How does a binder grip a surface where greasy side chains sit among polar and charged ones? It has to cover the nonpolar parts closely while leaving no polar group buried without a partner. That is the problem posed by a mostly helical site on a gene transfer agent family protein from unclassified Hyphomicrobiales.

Target sequence: MTGNIPLFESRTLRFDTAVIALLEETHDASICELASKMTSNNYSSRLVTDIITCALVGGGLSLNEASDLMAERIETADFRSLAALAARLVHPLLFRSTNCA

The binder is a nanobody, numbered sequentially along its chain rather than by an antibody scheme.

Starting sequence: QVQLVETGGGLVQAGGSLRLSCAASGNISNIIFYGWYRQAPGKQRELVAAIDDDGRIAYADSVQGRFTISRDNAKNAVYLQMNSLTPEDTAVYFCNAFDIDLDDEDYGEAYWGQGTQVTVSS

Structure prediction before any mutation:
Amino acid sequence: MTGNIPLFESRTLRFDTAVIALLEETHDASICELASKMTSNNYSSRLVTDIITCALVGGGLSLNEASDLMAERIETADFRSLAALAARLVHPLLFRSTNCA
Amino acid sequence: QVQLVETGGGLVQAGGSLRLSCAASGNISNIIFYGWYRQAPGKQRELVAAIDDDGRIAYADSVQGRFTISRDNAKNAVYLQMNSLTPEDTAVYFCNAFDIDLDDEDYGEAYWGQGTQVTVSS
Repeated sequence: MTGNIPLFESRTLRFDTAVIALLEETHDASICELASKMTSNNYSSRLVTDIITCALVGGGLSLNEASDLMAERIETADFRSLAALAARLVHPLLFRSTNCA
Repeated sequence: QVQLVETGGGLVQAGGSLRLSCAASGNISNIIFYGWYRQAPGKQRELVAAIDDDGRIAYADSVQGRFTISRDNAKNAVYLQMNSLTPEDTAVYFCNAFDIDLDDEDYGEAYWGQGTQVTVSS
């Protein structure tokens, strides 16, 4: 976790091996490439929402629960805030040796 | 607005060394990430090295063991020490920083420098 996250403050947001694999399959790219895109302002709305949804799943929600919560937050949150959150969530993944070789 | 300025590029013979510096200035809040990227002619920009605010470091495989990234938080600066250079290291090197607003932790923005040329002759 990279600090206080008001949009999801009562939720655990993290990645495990399974959700990383899902992100990589969905976007046909390594997690390092995806994290680099987020930290360099090179992202789509789909990448932003998929990252946060997968972090919710890694934190304990089912995919259906995470998708429902994300759909609700998209209607009320500023997209730039969601993009910043996604970048904060994935940037530590650049530093896992097994993911960025 | 944050501005990044790279210095230290130049021409060097193979086997030589260079040290790149990148200084951030402007309305900086909290830079949680610095990266060095490079782009050779006709190629896509690639990550060379990265360092975050917890001191975690990553390197591209092609530079592991030859390059060293470091940061100085008091100066808002990041450095890249490049040793044992080869012609394949010839590229424009770009500094990247991701700044998070401490008063609004949901907001952040990435900034790029203009780049500095590194040329390694055989």

Every structure and every effect on binding here is a computer prediction, not a measurement. Each trial mutates the template, meaning the best design so far, and is compared with it. The starting design cannot be placed on the target with confidence.

## Trial 1: positions 52 and 110

The binder's D52 in CDR2 and A110 in CDR3 have no reliable contacts to begin with. Is the variant with D52->V and A110->L predicted to bind more strongly than the template?

No, more weakly, and both mutations are dropped. The added hydrophobic bulk still yields no dependable pose, so contacts cannot explain the result.

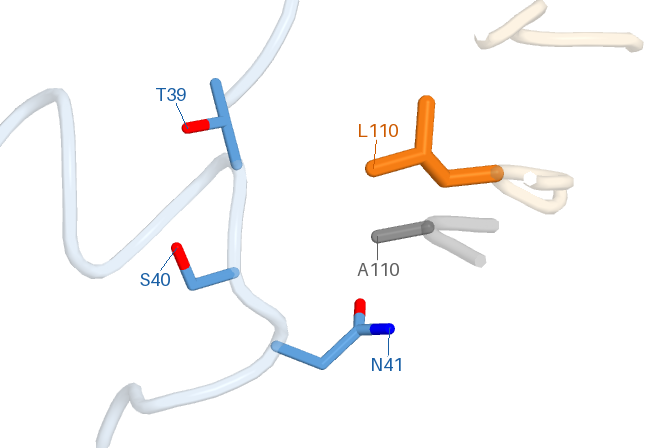
A110->L beside target T39, S40 and N41, with the old side chain gray, the new one orange and target residues blue. The close-ups each come from a single predicted structure, whose polar contacts are dashed; the text counts only contacts that most of the models share.

## Trial 2: position 110

The binder's A110 still has no defined partner. Is complex formation predicted to be favored or disfavored by A110->M?

Favored, and M110 enters the template. A credible pose emerges, with methionine lying against target T39. Its long, flexible side chain probably reaches a surface that alanine cannot.

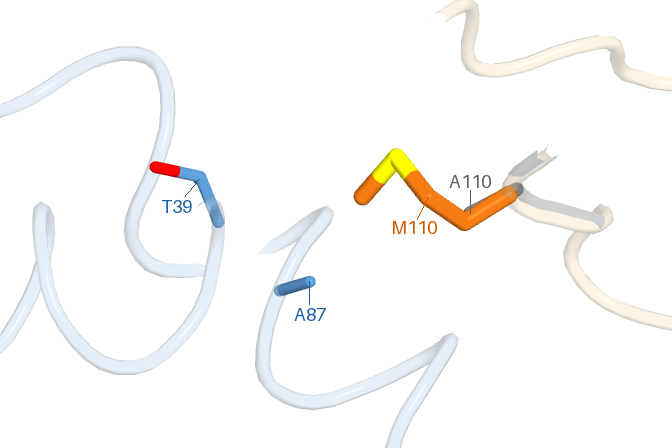
A110->M with target T39 and A87.

## Trial 3: position 57

The binder's I57, in CDR2, only grazes target F95. Does I57->M hurt or help predicted binding?

Neither, so the template keeps I57. Methionine makes the same glancing contact, which suggests that this position contributes little.

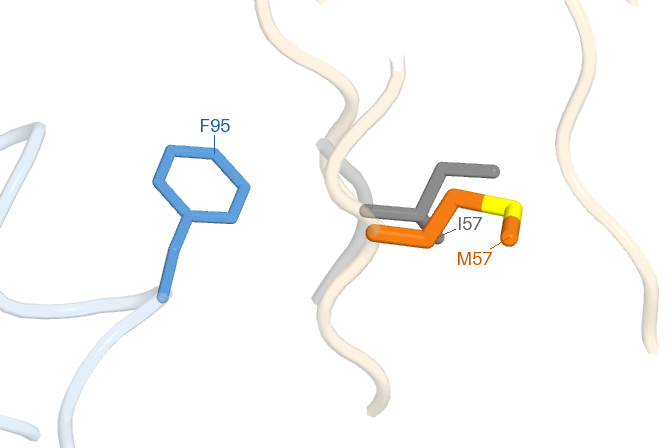
I57->M with target F95.

## Trial 4: position 58

Next door, the binder's A58 rests against target F95. Is predicted binding worse or better with A58->K?

Better, and K58 is carried forward. Lysine touches target L94 and C100 as well as F95, while binder I32 gains contact with target H91. No salt bridge appears, so the benefit likely comes from lysine's hydrocarbon stem covering more nonpolar surface.

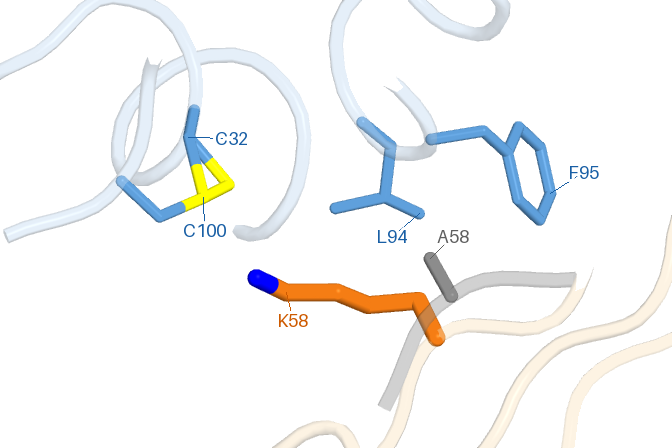
A58->K with target C32, L94, F95 and C100.

## Trial 5: positions 98 and 105

In CDR3, the binder's F98 leans on target A84 and R88, and its E105 brushes target P6 and R88. Would a variant with F98->L and E105->P be expected to outcompete the template?

Yes, plausibly, and both mutations are kept. L98 sits against target A87 and R88, and the backbone of P105 hydrogen-bonds to R88. Binder I32 reaches R88 too, and binder F33 reaches target L94 and F95, although binder Y37, D106 and Y107 each lose an interaction. A smaller side chain at 98 may let the binder settle closer, or proline may stiffen the loop; the trial cannot separate them.

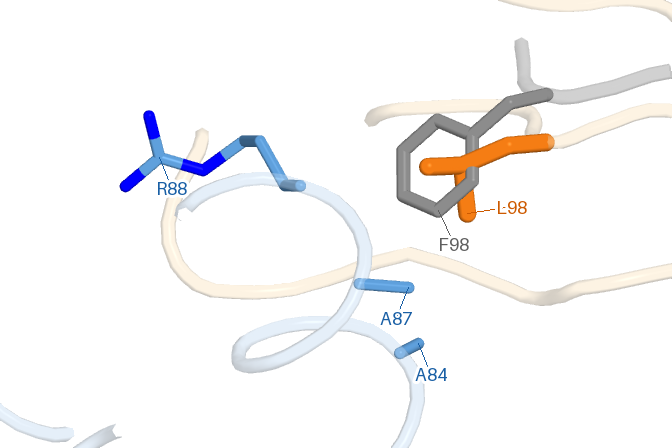
F98->L with target A84, A87 and R88.

## Trial 6: positions 56 and 110

The binder's R56, in CDR2, lies across target P92 and F95, and its M110 meets target T39. Do R56->K and M110->S make a stronger predicted binder than the template?

No, a far weaker one, and neither is kept. The pose becomes unreliable. Serine probably falls short of T39, as alanine may have, but losing arginine's flat guanidinium group could also matter.

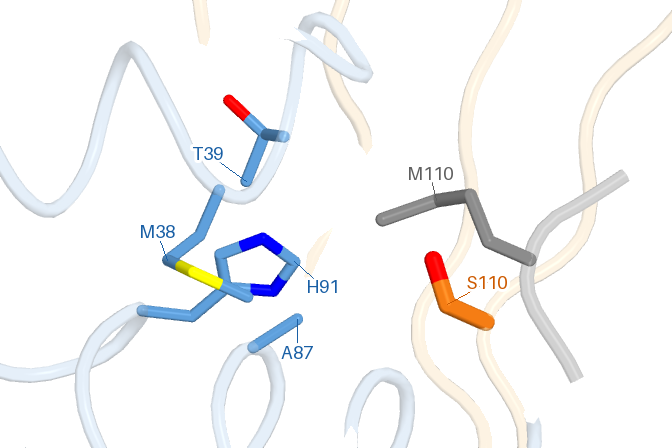
M110->S with target M38, T39, A87 and H91.

## Trial 7: positions 33 and 110

The binder's F33, in CDR1, touches target T39, H91, L94 and F95, while its M110 also touches T39. Do F33->S and M110->S favor or disfavor the modelled complex?

They strongly disfavor it, and the template stands. No trustworthy pose remains. Small polar side chains presumably leave this surface uncovered. M110->S is common to this trial and the previous one, which makes it suspect without isolating it.

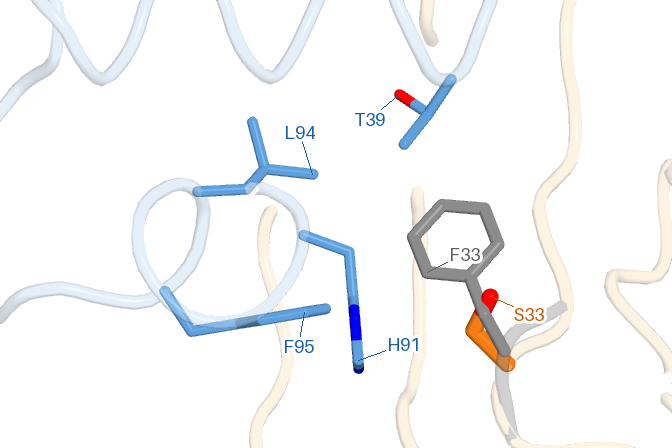
F33->S with target T39, H91, L94 and F95.

## Trial 8: position 98

The binder's L98 nestles against target A87 and R88. Is L98->A predicted to hurt or help binding?

It hurts badly, so L98 stays. Alanine holds no consistent contact, and the binder shifts. Its F33 leaves target T39 and L94 and picks up P92, its I32 leaves target R88, and its Q44 meets target N42. Leucine's bulk appears to help seat the whole interface.

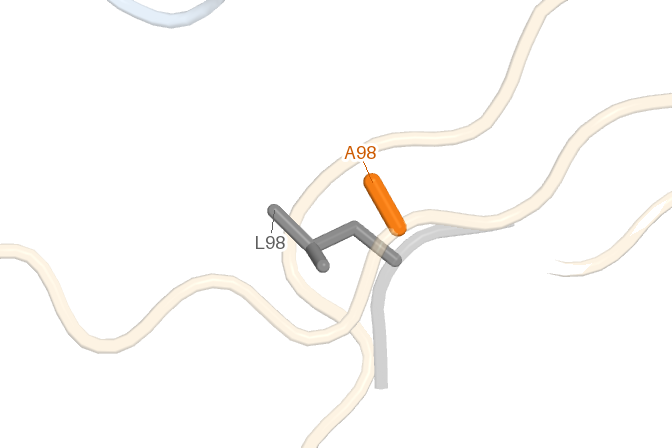
Close-up of the binder's L98->A mutation.

## Trial 9: positions 57 and 106

The binder's I57 skims target F95. Its D106, in CDR3, touches target L7, hydrogen-bonds to the backbone of F8 and forms a salt bridge with R88. Is binding computed to be worse or better with I57->T and D106->E?

Better, and both join the template. T57 still only skims F95. E106 lies along target L7, F8 and E9 and hydrogen-bonds to the backbone of each, despite giving up the salt bridge and approaching the like charge of E9. Binder D104 gains a hydrogen bond to target N4, while binder R56 and P105 lose their links to target P92 and R88, respectively. Glutamate's extra reach toward the backbone is the likelier cause, though it is not tested alone.

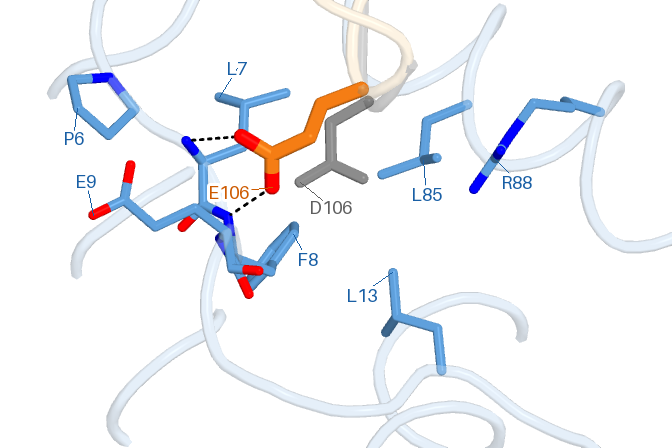
D106->E with target P6, L7, F8, E9 and R88.

## Trial 10: position 33

The ring of binder F33 sits among target T39, H91, L94 and F95. Would the F33->Y variant be expected to outcompete the template?

Plausibly not; they look evenly matched, and F33 remains. Tyrosine preserves these contacts and adds a hydrogen bond to T39. That bond may only repay the cost of stripping water from the hydroxyl.

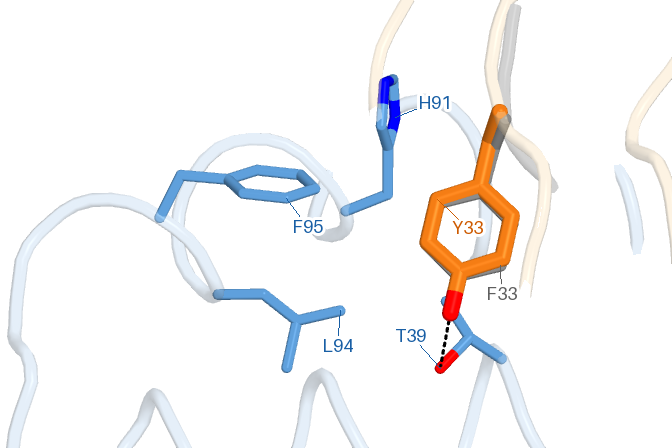
F33->Y with target T39, H91, L94 and F95.

## Trial 11: position 33

Binder F33 again starts against target T39, H91, L94 and F95. Is the F33->L variant a stronger predicted binder than the template?

No, weaker, and it is set aside. Leucine keeps T39, H91 and F95 but misses L94, and a restored backbone hydrogen bond from binder P105 to target R88 does not compensate. An aromatic ring seems to span this patch better.

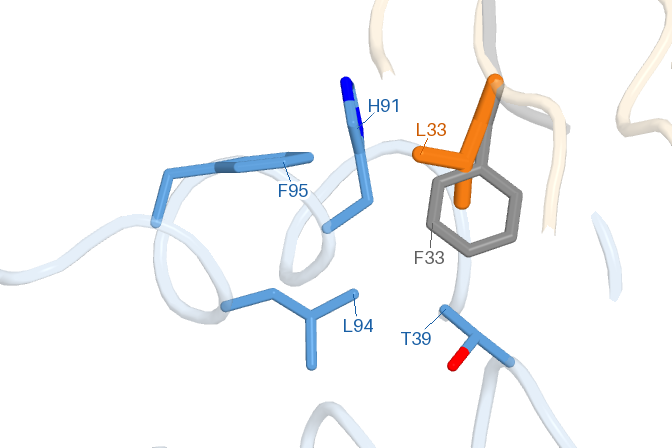
F33->L with target T39, H91, L94 and F95.

## Trial 12: position 106

The binder's E106 runs along target L7, F8 and E9, hydrogen-bonding to their backbone. Is the predicted complex favored or disfavored by E106->G?

Heavily disfavored, so E106 is retained. The binder can no longer be placed reliably. Glycine removes the repulsion with E9, but it also removes the carboxylate that probably anchors CDR3, and it may loosen the loop.

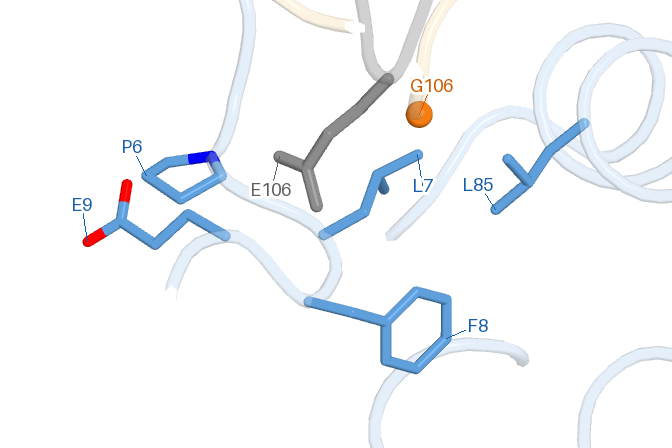
E106->G with target P6, L7, F8, E9 and L85.

## Trial 13: positions 32 and 108

The binder's I32, in CDR1, contacts target R88 and H91, and its G108, in CDR3, hardly reaches target A84. Do I32->V and G108->A hurt or help modelled binding?

They help, and both enter the template. V32 keeps only H91, while A108 fits against A84 and R88. Binder L98 gains target H91, and the backbones of binder D101 and D104 hydrogen-bond to R88. In exchange, binder E106 loses its bond to target E9, and binder Y107 lets go of target N4 and I5. The added methyl may fill a gap while valine makes room around R88, but neither can be credited alone.

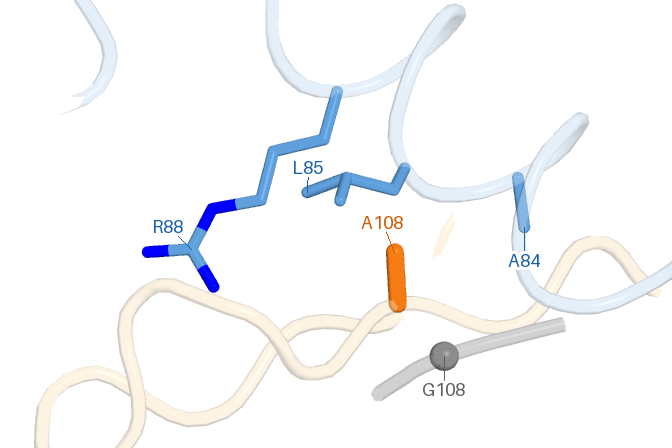
G108->A with target A84, L85 and R88.

## Trial 14: positions 33 and 110

Binder F33 covers target T39, H91, L94 and F95, and binder M110 adjoins T39. Is predicted binding worse or better with F33->L and M110->K?

Worse, and the template is unchanged. L33 again misses L94. K110 still touches T39 and hydrogen-bonds to target N41 and the backbone of M38 and T39. Binder Y37 gains a bond to T39, but binder A50, N96 and L98 each lose an interaction. F33->L was already a predicted setback alone, so lysine's own effect is unclear; its new bonds do not rescue the pair.

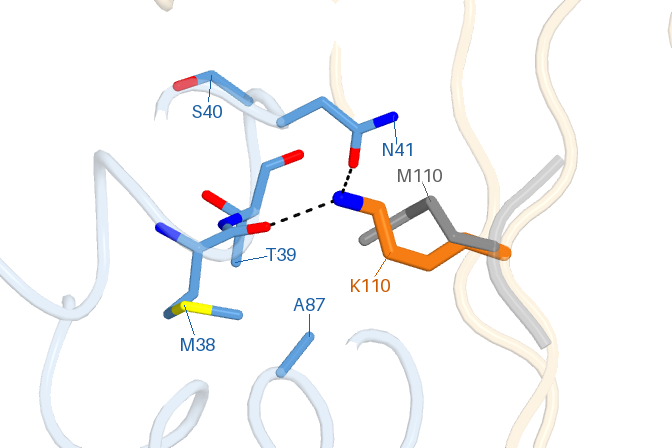
M110->K with target M38, T39, S40, N41 and A87.

## Trial 15: position 100

The binder's I100, in CDR3, presses against target R88. Would the I100->L variant be expected to outcompete the template?

No, plausibly it would lose, and I100 stays. Leucine still touches R88, but binder L98 slips off target A87. The isomers differ in branching, so isoleucine may be better at holding the neighboring loop in shape.

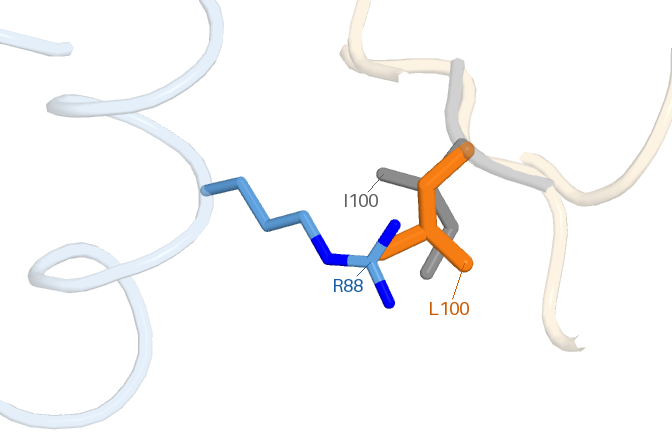
I100->L with target R88.

## Trial 16: positions 105 and 110

The binder's P105 lightly touches target L85 and R88, and its M110 rests on target T39. Do P105->Q and M110->Y give a stronger predicted binder than the template?

No, a much weaker one, and both are discarded. Q105 hydrogen-bonds to the backbone of target R11 and, through its own backbone, to R88. Y110 trades T39 for target A84 and A87 and bonds to the backbone of M38. Meanwhile binder F33, N96 and L98 lose their links to target L94, T39 and H91, respectively. The bulky ring may pry the surfaces apart, or the loop may need proline's rigidity.

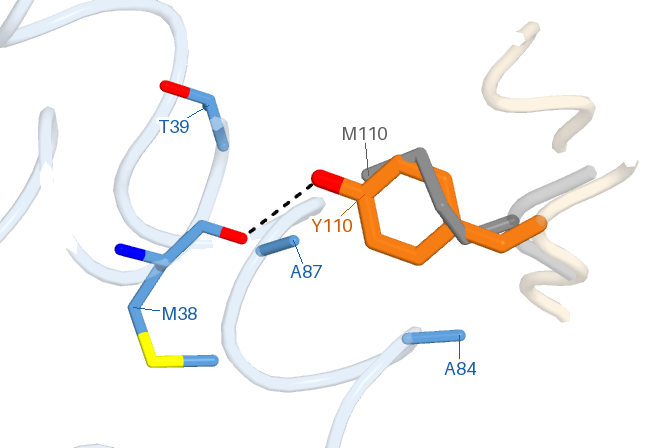
M110->Y with target M38, T39, A84 and A87.

## Trial 17: position 98

The binder's L98 is tucked against target A87, R88 and H91. Is complex formation computed to be favored or disfavored by L98->Y?

Strongly disfavored, so leucine remains. No convincing pose survives. Phenylalanine allowed one in earlier templates, so a ring is not impossible here; tyrosine's hydroxyl, or a space that has since tightened, may be the obstacle.

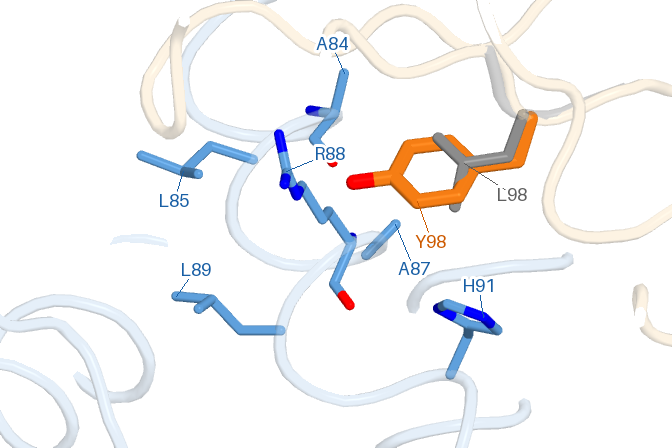
L98->Y with target A84, L85, A87, R88, L89 and H91.

## What the target wants

The best design is the template from trial 13, carrying I32->V, I57->T, A58->K, F98->L, E105->P, D106->E, G108->A and A110->M. It has a confident modelled interface and is predicted to bind far better than the starting design.

Final sequence: QVQLVETGGGLVQAGGSLRLSCAASGNISNIVFYGWYRQAPGKQRELVAAIDDDGRTKYADSVQGRFTISRDNAKNAVYLQMNSLTPEDTAVYFCNALDIDLDDPEYAEMYWGQGTQVTVSS

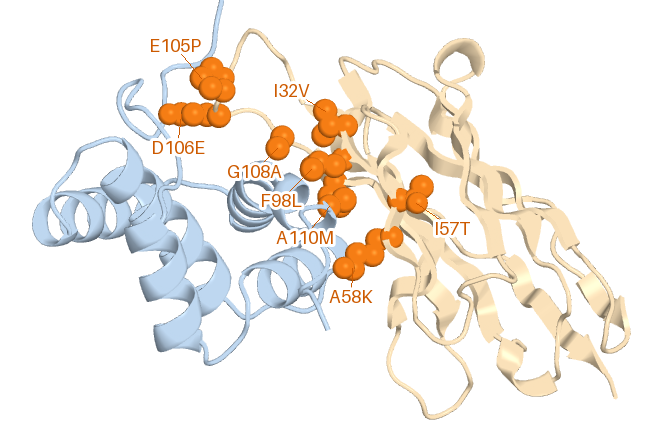
The whole final complex, with the target pale blue, the binder pale orange and side chains that differ from the start shown as orange spheres.

Over target H91, L94 and F95, the predictions favor broad nonpolar cover: an aromatic ring at binder position 33, either F or Y, and the long stem of lysine at 58. Near target T39 they favor flexible methionine at 110, accompanied by hydrogen bonds from binder Y37 and N96 to the target backbone.

Along target A84, A87 and R88, shape seems decisive. The predictions favor medium-sized leucine at binder position 98 and isoleucine at 100, with the CDR3 backbone hydrogen-bonding to R88. At 106 they favor glutamate, which reaches the backbone of target L7 and F8. Binder V32, T57, P105 and A108 belong to the best design, but each arrived with a partner mutation, and position 57 appears tolerant.

The predictions argue against alanine or tyrosine at 98, leucine at 33 or 100, and glycine at 106. Other replacements for M110 also fare poorly, though only in pairs. Extra hydrogen bonds alone are no guarantee of better predicted binding, especially when close nonpolar contact is lost along the way.